# Design review: a minibinder against the acyltransferase YncA from Akkermansia

The target is the N-acyltransferase YncA from Akkermansia, an enzyme whose family transfers acyl groups onto amines; the chain used here may be only one domain of it. The binder is a 74-residue minibinder. Nothing below was measured: the structures are computed, and each change in binding reflects how favorably a structure prediction model rated that variant's interface.

Target sequence: MNMVEKIVFEPLADSHREAVIRIFNHYVMNGTAAFSDAELPESFYPHILERVKGYPAYAVVDCRTGEVVGFCFLSAYKPVPTFRETATVTYFIAPSHLGRGIGRMCLGRLEEDAVKQGIRHIIAEISSENEQSMSFHASQGFIHAGRLKNIGFKLGRTFDIVYMQKEIK

Starting binder sequence: GISTAIEEARRRHRLDFGELEVELREALAEDGGDVASEATIDRLYDLYLKHMVEKAGPLASVLPRETFARAVRS

This is the structural model for those sequences.
Amino acid sequence: MNMVEKIVFEPLADSHREAVIRIFNHYVMNGTAAFSDAELPESFYPHILERVKGYPAYAVVDCRTGEVVGFCFLSAYKPVPTFRETATVTYFIAPSHLGRGIGRMCLGRLEEDAVKQGIRHIIAEISSENEQSMSFHASQGFIHAGRLKNIGFKLGRTFDIVYMQKEIK
Amino acid sequence: GISTAIEEARRRHRLDFGELEVELREALAEDGGDVASEATIDRLYDLYLKHMVEKAGPLASVLPRETFARAVRS
Repeated sequence: MNMVEKIVFEPLADSHREAVIRIFNHYVMNGTAAFSDAELPESFYPHILERVKGYPAYAVVDCRTGEVVGFCFLSAYKPVPTFRETATVTYFIAPSHLGRGIGRMCLGRLEEDAVKQGIRHIIAEISSENEQSMSFHASQGFIHAGRLKNIGFKLGRTFDIVYMQKEIK
Repeated sequence: GISTAIEEARRRHRLDFGELEVELREALAEDGGDVASEATIDRLYDLYLKHMVEKAGPLASVLPRETFARAVRS
């Protein structure tokens, strides 16, 4: 049975606060997939909602349990009109639900919405330690756009930032 | 005080906090300078969080509330 068939996307809302912050903070504390080096307080969440307003933003919900098992959104690449057609993509999936194609479903849903909104370019910023994410984005039609060496420092070690990009319709 | 909190933020984030510093001082003055009030600290902290989302993105790193509060109160 493919667990991916058992998820739904809910527009990101205040009711998802605890789960979204908990999932993100897991990655904050465990590796370099999240770039923040300190846990976010739950009181940060309303500001996240405001910042992504107008962009596709979803909680990923397991239909069987009603549990939020991930979140994803697009956000402005930069807050100036020059880049209004370019967005950065973010998605984090709870560790218990990794390896089930949920990332692909997130990207597919976000791309579908992005096209309707006139977004033409999606940027992924990926830790050099995250080979799985790089392979995943390549498999989804992203191309390597650049690598900034040793610019990240977290957990006592340096890492690179890999940029990948996809032009959509 | 406010300048202590801004210095903590500056050390951590390496961002321009000039506008935030003005906003925090104005907000504190509106509350009568009452840094003992938890409601005042919550209000100041929320302005800081909003600033961080605006300048560093929706998943920006931030000072913990307790660290921010201690700096404001020192």

The site combines helices, strands and a loop. Target helices supply Phe24, Ser43, Phe44, His47, Ile48, Arg51 and Val52; strands supply Phe71, Phe73, Ser75, Thr90 and Phe92; and a loop runs from Ser36 to Pro41, with acidic Asp37 and Glu39 in it. A binder therefore meets greasy, aromatic ground beside charged and polar groups.

The starting design covered this site with its third helix and the loop after it. Helix residues Tyr45, Asp46, Leu49, Lys50 and Val53 faced the target, followed by loop residues Pro58, Leu59, Ser61 and Val62. Arg12, on the first helix, reached over to Asp37. Each step below was made on the current lead, meaning the best design up to that point.

## 1. Aspartate 46 to tyrosine

Following the swap of aspartate 46 to tyrosine, this binder was predicted to bind the target far more weakly, so the starting design remained the current lead. Asp46 sits on the third helix, where it hydrogen-bonded to the target's His47. With tyrosine there, the model could not place the binder with confidence. A likely reason is that a bulky aromatic ring replaced a small, negatively charged partner for the histidine.

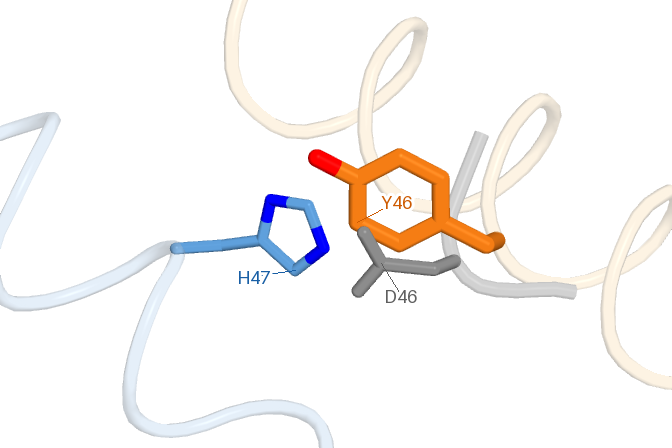
Aspartate 46 to tyrosine, with the old side chain in gray, the new one in orange and the target's His47 in blue. The close-ups each come from a single predicted structure, whose polar contacts are dashed; the description keeps to bonds found in a majority of the models.

## 2. Leucine 49 to phenylalanine, with leucine 59 to alanine

The predicted affinity of the variant with leucine 49 to phenylalanine and leucine 59 to alanine, set against the current lead, came out far behind, and the lead stood. Leu49, on the third helix, had packed against target residues Ser43 and Phe44; Leu59, in the following loop, had packed against Phe24 and Phe73. Neither new side chain had a dependable placement. Alanine offers less greasy surface to those phenylalanines, which may have hurt, but the two swaps cannot be separated.

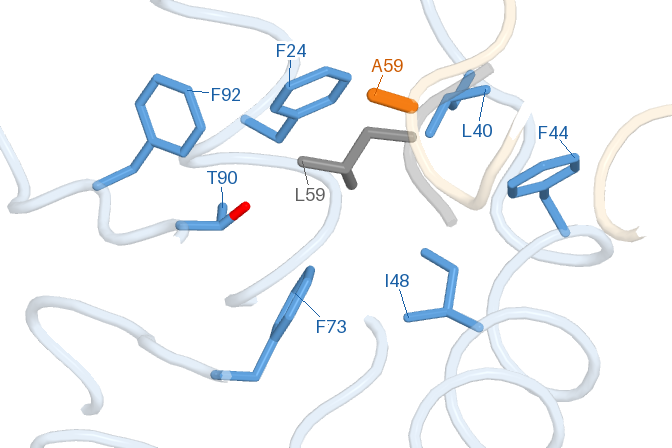
Leucine 59 to alanine, laid onto the earlier design's pose, near the target's Phe24, Phe44 and Phe73.

## 3. Arginine 12 to glutamate, with leucine 59 to proline

The predicted effect on binding of arginine 12 to glutamate together with leucine 59 to proline was strongly unfavorable; the lead did not change. On the first helix, Arg12 had formed a salt bridge with the target's Asp37, while Leu59 had filled the space by Phe24 and Phe73. The variant gave no trustworthy pose. Glutamate would set negative charge against negative charge at Asp37, a plausible contributor, though the proline came with it.

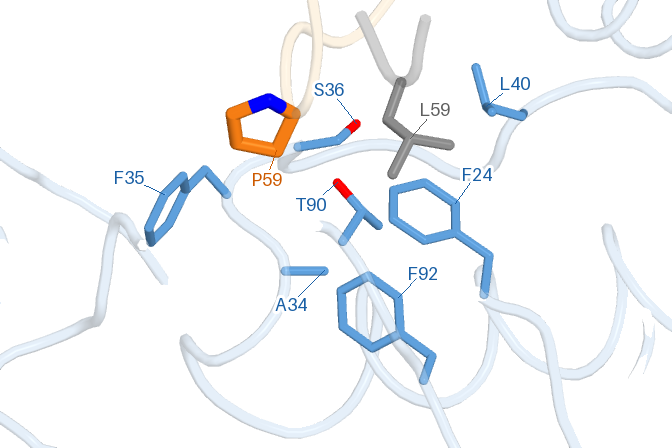
Leucine 59 to proline, laid onto the earlier design's pose, near the target's Phe24, Leu40 and Phe92.

## 4. Arginine 12 to asparagine, with valine 62 to alanine

Following the swaps of arginine 12 to asparagine and valine 62 to alanine, this binder was predicted to bind far more weakly, and the starting design was kept. Asparagine is polar but uncharged, so it cannot make the salt bridge Arg12 had with Asp37. Val62, in the loop, had packed on the target's Phe44, and alanine is smaller. Either loss could matter; the pair does not say which, and the model's placement was unreliable.

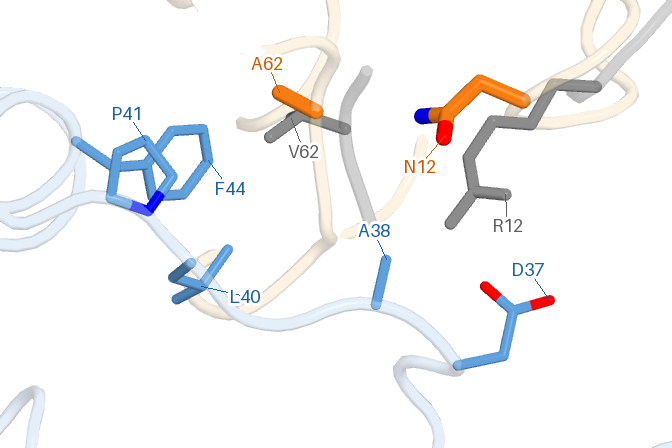
Valine 62 to alanine and arginine 12 to asparagine, near the target's Asp37, Leu40 and Phe44.

## 5. Leucine 49 to methionine

The predicted affinity of the leucine 49 to methionine variant, set against the current lead, came out ahead, and it became the new lead. At this third-helix position, leucine had packed on the target's Ser43 and Phe44; methionine kept both and added His47. Ser61, in the loop, lost its contacts with Ser36 and Asp37 in the same model. Methionine's longer, flexible, greasy side chain may explain the wider reach and the net gain.

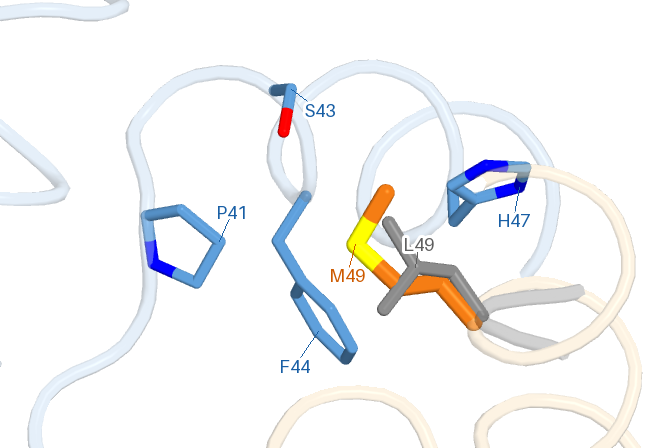
Leucine 49 to methionine, near the target's Ser43, Phe44 and His47.

## 6. Leucine 59 to isoleucine, with alanine 60 to arginine

The predicted effect on binding of leucine 59 to isoleucine plus alanine 60 to arginine was strongly unfavorable, leaving the methionine 49 design in the lead. Leu59 had packed on the target's Phe24 and Phe73, and its loop neighbor Ala60 had only grazed Leu40 and Phe44. The model settled on no reliable pose. A large charged side chain beside greasy residues is one likely problem, but the isoleucine may share the blame.

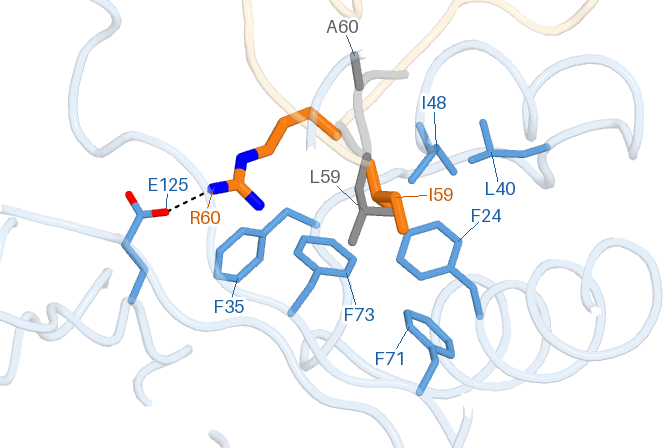
Leucine 59 to isoleucine and alanine 60 to arginine, near the target's Phe24, Leu40 and Phe73.

## 7. Alanine 60 to proline, with serine 74 to arginine

Following the swaps of alanine 60 to proline and serine 74 to arginine, this binder was predicted to bind about as strongly as before, so the lead was not replaced. Pro60 packed on the target's Phe44, and its backbone hydrogen-bonded to Ser36. Leu59 gained Ile48, and Ser61 gained hydrogen bonds to Ser36 and the backbone of Asp37, while Pro58 lost Val52. Residue 74, at the chain's end, had no steady contact before or after. The contacts do not explain why these additions brought no predicted gain.

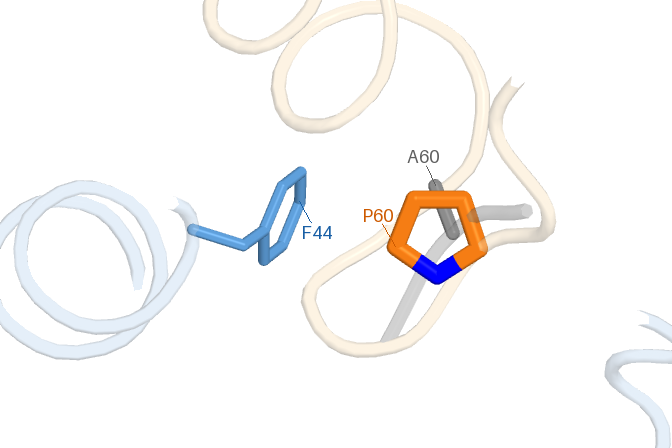
Alanine 60 to proline, near the target's Phe44.

## 8. Alanine 60 to lysine

The predicted affinity of the alanine 60 to lysine variant, set against the current lead, came out far behind, and the lead held. Ala60 had made only light contact with the target's Leu40 and Phe44. With lysine, the modelled complex was no longer reliable. This swap was made alone, so the loss belongs to it; a long, positively charged chain probably suits that greasy spot poorly.

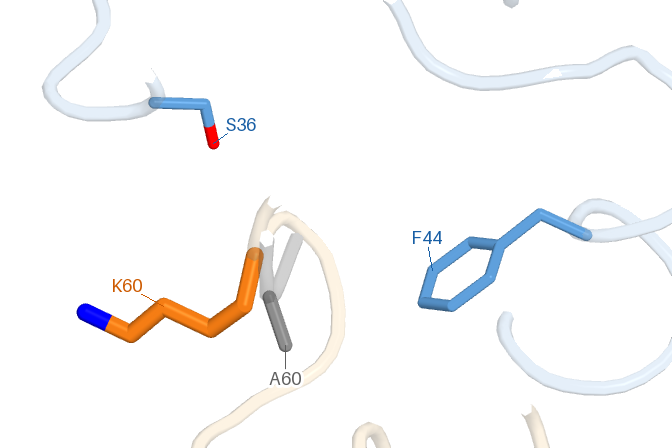
Alanine 60 to lysine, near the target's Ser36 and Phe44.

## 9. Aspartate 46 to leucine, with methionine 49 to histidine

The predicted effect on binding of aspartate 46 to leucine together with methionine 49 to histidine was strongly unfavorable, and the lead was unchanged. Asp46 had hydrogen-bonded to the target's His47, which leucine's side chain cannot do. Met49 had packed on Ser43, Phe44 and His47, where histidine is more polar. Both changes may have cost something, but with no confident placement their shares stay unknown.

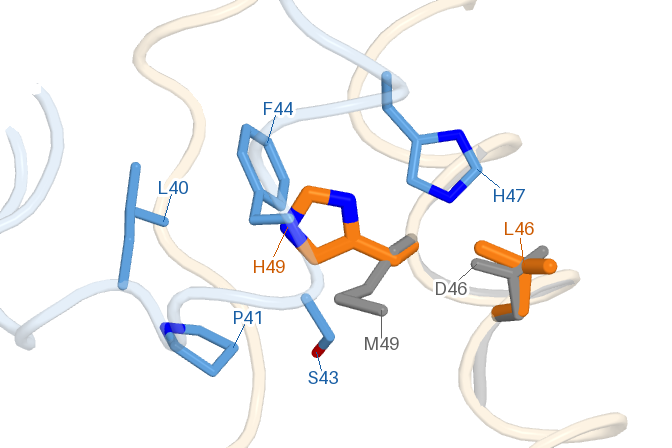
Methionine 49 to histidine and aspartate 46 to leucine, laid onto the earlier design's pose, near the target's Ser43, Phe44 and His47.

## 10. Methionine 49 to isoleucine

Following the swap of methionine 49 to isoleucine, this binder was predicted to bind far more weakly, and methionine stayed in the lead. It had packed on the target's Ser43, Phe44 and His47; the isoleucine variant had no pose worth trusting. Since isoleucine is also greasy, hydrophobicity alone does not seem to be enough here. Its shorter, branched shape may be the difference.

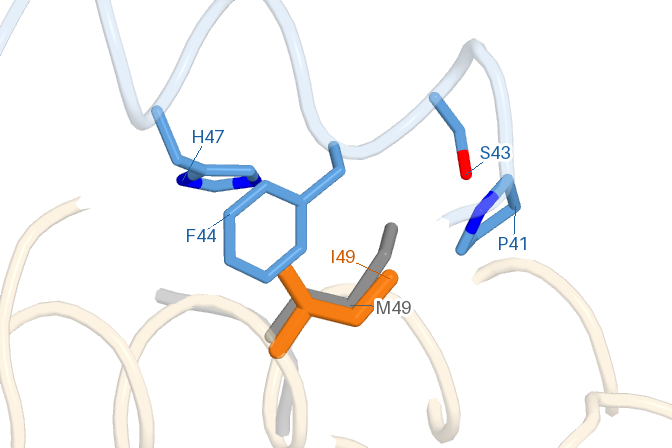
Methionine 49 to isoleucine, near the target's Ser43, Phe44 and His47.

## 11. Glutamate 54 to phenylalanine

The predicted affinity of the glutamate 54 to phenylalanine variant, set against the current lead, came out behind, and the lead was retained. Glu54 lies on the third helix at the edge of the interface, only lightly touching the target's Arg51, and phenylalanine touched it just as lightly. The contacts therefore show little difference. Losing a negative charge near a positive one may account for the drop.

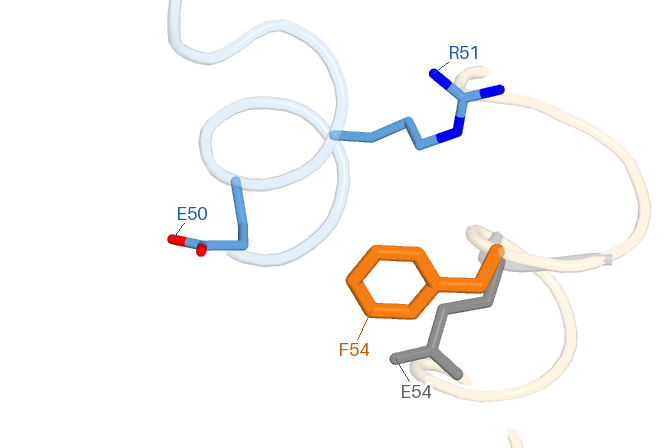
Glutamate 54 to phenylalanine, near the target's Arg51.

## 12. Tyrosine 45 to leucine

The predicted effect on binding of tyrosine 45 to leucine was strongly unfavorable, so the lead stayed put. Tyr45, on the third helix, had packed on the target's Pro41. Leucine is greasy too, but lacks the aromatic ring and the hydroxyl, and the model found no dependable pose for it. The old contact alone does not show why the penalty was so large.

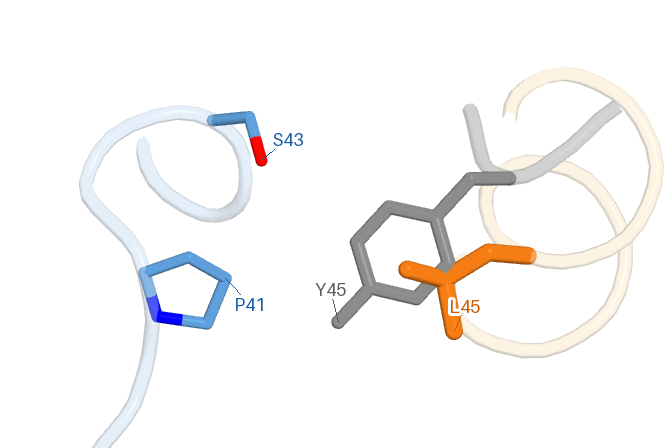
Tyrosine 45 to leucine, near the target's Pro41 and Ser43.

## 13. Lysine 50 to tyrosine, with alanine 60 to glutamate

Following the swaps of lysine 50 to tyrosine and alanine 60 to glutamate, this binder was predicted to bind far more weakly, and the lead carried on. Lys50, on the third helix, had packed on the target's His47, and Ala60 had lightly touched Leu40 and Phe44. The new complex could not be modelled with confidence. Glutamate brings charge to a greasy spot, a possible cause, but the tyrosine is not cleared.

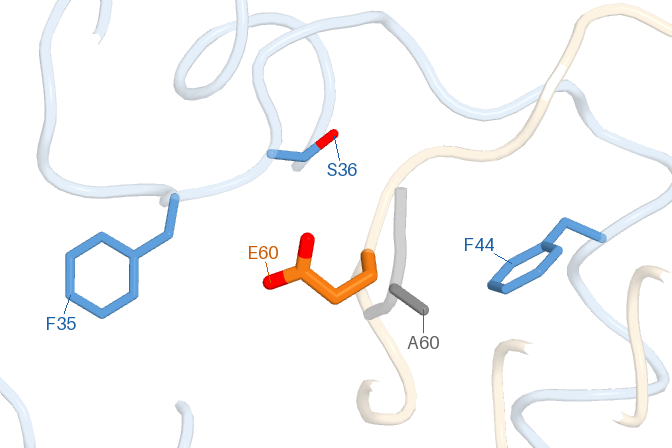
Alanine 60 to glutamate, near the target's Phe35, Ser36 and Phe44.

## 14. Valine 53 to alanine

The predicted affinity of the valine 53 to alanine variant, set against the current lead, came out ahead, and it took over as lead, keeping methionine 49. On the third helix, Val53 had packed on the target's Phe44, His47 and Arg51, with a backbone hydrogen bond to Arg51. Alanine kept only the packing on Phe44 and Arg51, and Met49 let go of His47. In return, Pro58 and Leu59 both reached Ile48. The smaller side chain may have let the loop sit closer.

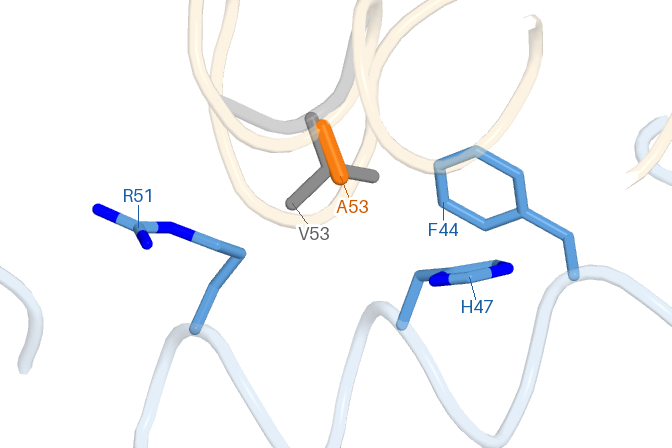
Valine 53 to alanine, near the target's Phe44, His47 and Arg51.

## 15. Glutamate 8 to valine, with alanine 60 to proline

The predicted effect on binding of glutamate 8 to valine together with alanine 60 to proline was favorable, and this design became the new lead. Residue 8, on the first helix, had no steady target contact either way. Pro60 packed on the target's Phe44, and its backbone hydrogen-bonded to Ser36. Ala53 regained His47 and a backbone hydrogen bond to Arg51 but lost its packing there; Ser61 gained a hydrogen bond to Asp37's backbone. Pro58 lost Ile48, and Val62 lost Pro41. Proline's added greasy surface may help, but the gain belongs to the pair.

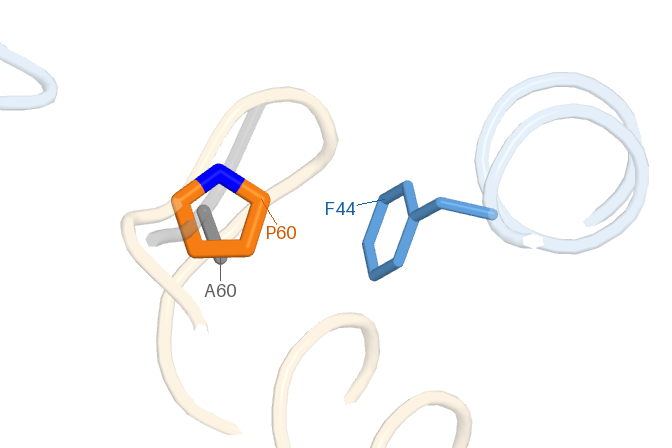
Alanine 60 to proline, near the target's Phe44.

## 16. Tyrosine 45 to methionine

Following the swap of tyrosine 45 to methionine, this binder was predicted to bind about as strongly as before, so the lead was left alone. Tyr45 had packed on the target's Pro41, whereas methionine made no steady contact. That lost contact had little predicted cost here, so it cannot by itself explain the heavy penalty for leucine, which was tried on an earlier lead.

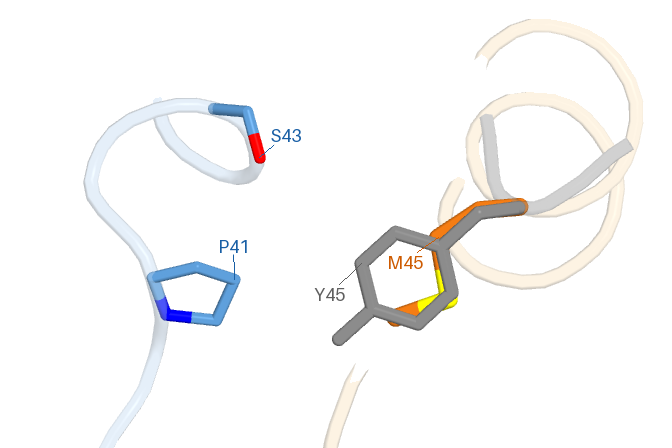
Tyrosine 45 to methionine, near the target's Pro41 and Ser43.

## 17. Methionine 49 to arginine

The predicted affinity of the methionine 49 to arginine variant, set against the current lead, came out far behind, and the lead stood. Met49 had packed on the target's Ser43 and Phe44. Arginine left the model without a confident pose, probably because it puts a positive charge where a greasy side chain had been.

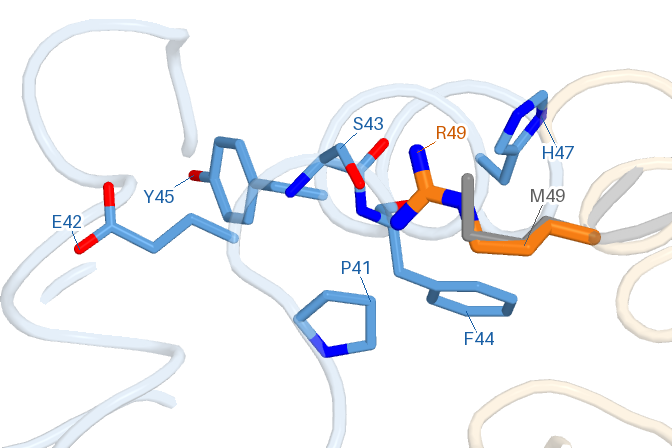
Methionine 49 to arginine, laid onto the earlier design's pose, near the target's Ser43, Phe44 and His47.

## The final design

The best design overall was the lead from step 15, carrying glutamate 8 to valine, leucine 49 to methionine, valine 53 to alanine and alanine 60 to proline. It was predicted to bind far more strongly than the starting design, with a confidently modelled interface.

Final binder sequence: GISTAIEVARRRHRLDFGELEVELREALAEDGGDVASEATIDRLYDLYMKHMAEKAGPLPSVLPRETFARAVRS

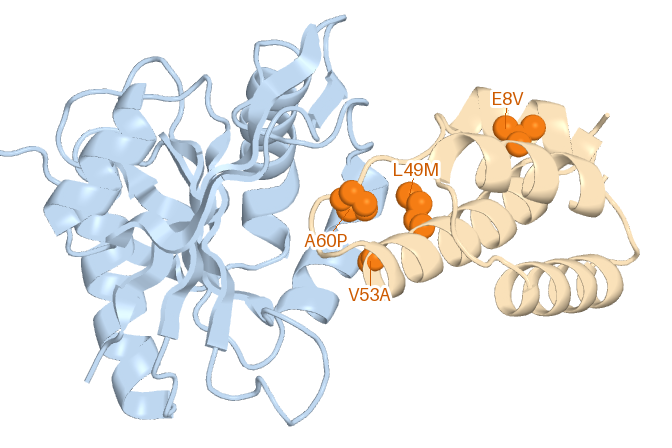
The whole final complex, with the target in pale blue, the binder in pale orange and the side chains that differ from the start as orange spheres.

## What this target wants from a binder

The predictions favor a third helix laid along the target's Phe44 and His47, with the loop after it covering Phe24, Ile48 and Phe73. Position 49 gives the clearest lesson: a long, flexible, greasy methionine was preferred to leucine, while isoleucine and arginine each fell far behind alone. Position 53 favored small alanine over valine. Aspartate 46 is best kept for His47, since tyrosine alone was heavily penalized.

At position 60, lysine alone did badly, and arginine and glutamate failed in pairs, so charge is best avoided. Proline is promising but unproven alone: one pair containing it came out even, another ahead. Position 45 accepted tyrosine or methionine, but not leucine.

Arginine 12 opposite Asp37, leucine 59 among the phenylalanines, lysine 50 by His47 and valine 62 by Phe44 all look worth keeping, though each was changed only alongside another residue. Proline 58 and serine 61 make contacts in the final model but were never varied. At the edge, glutamate 54 was preferred to phenylalanine near Arg51.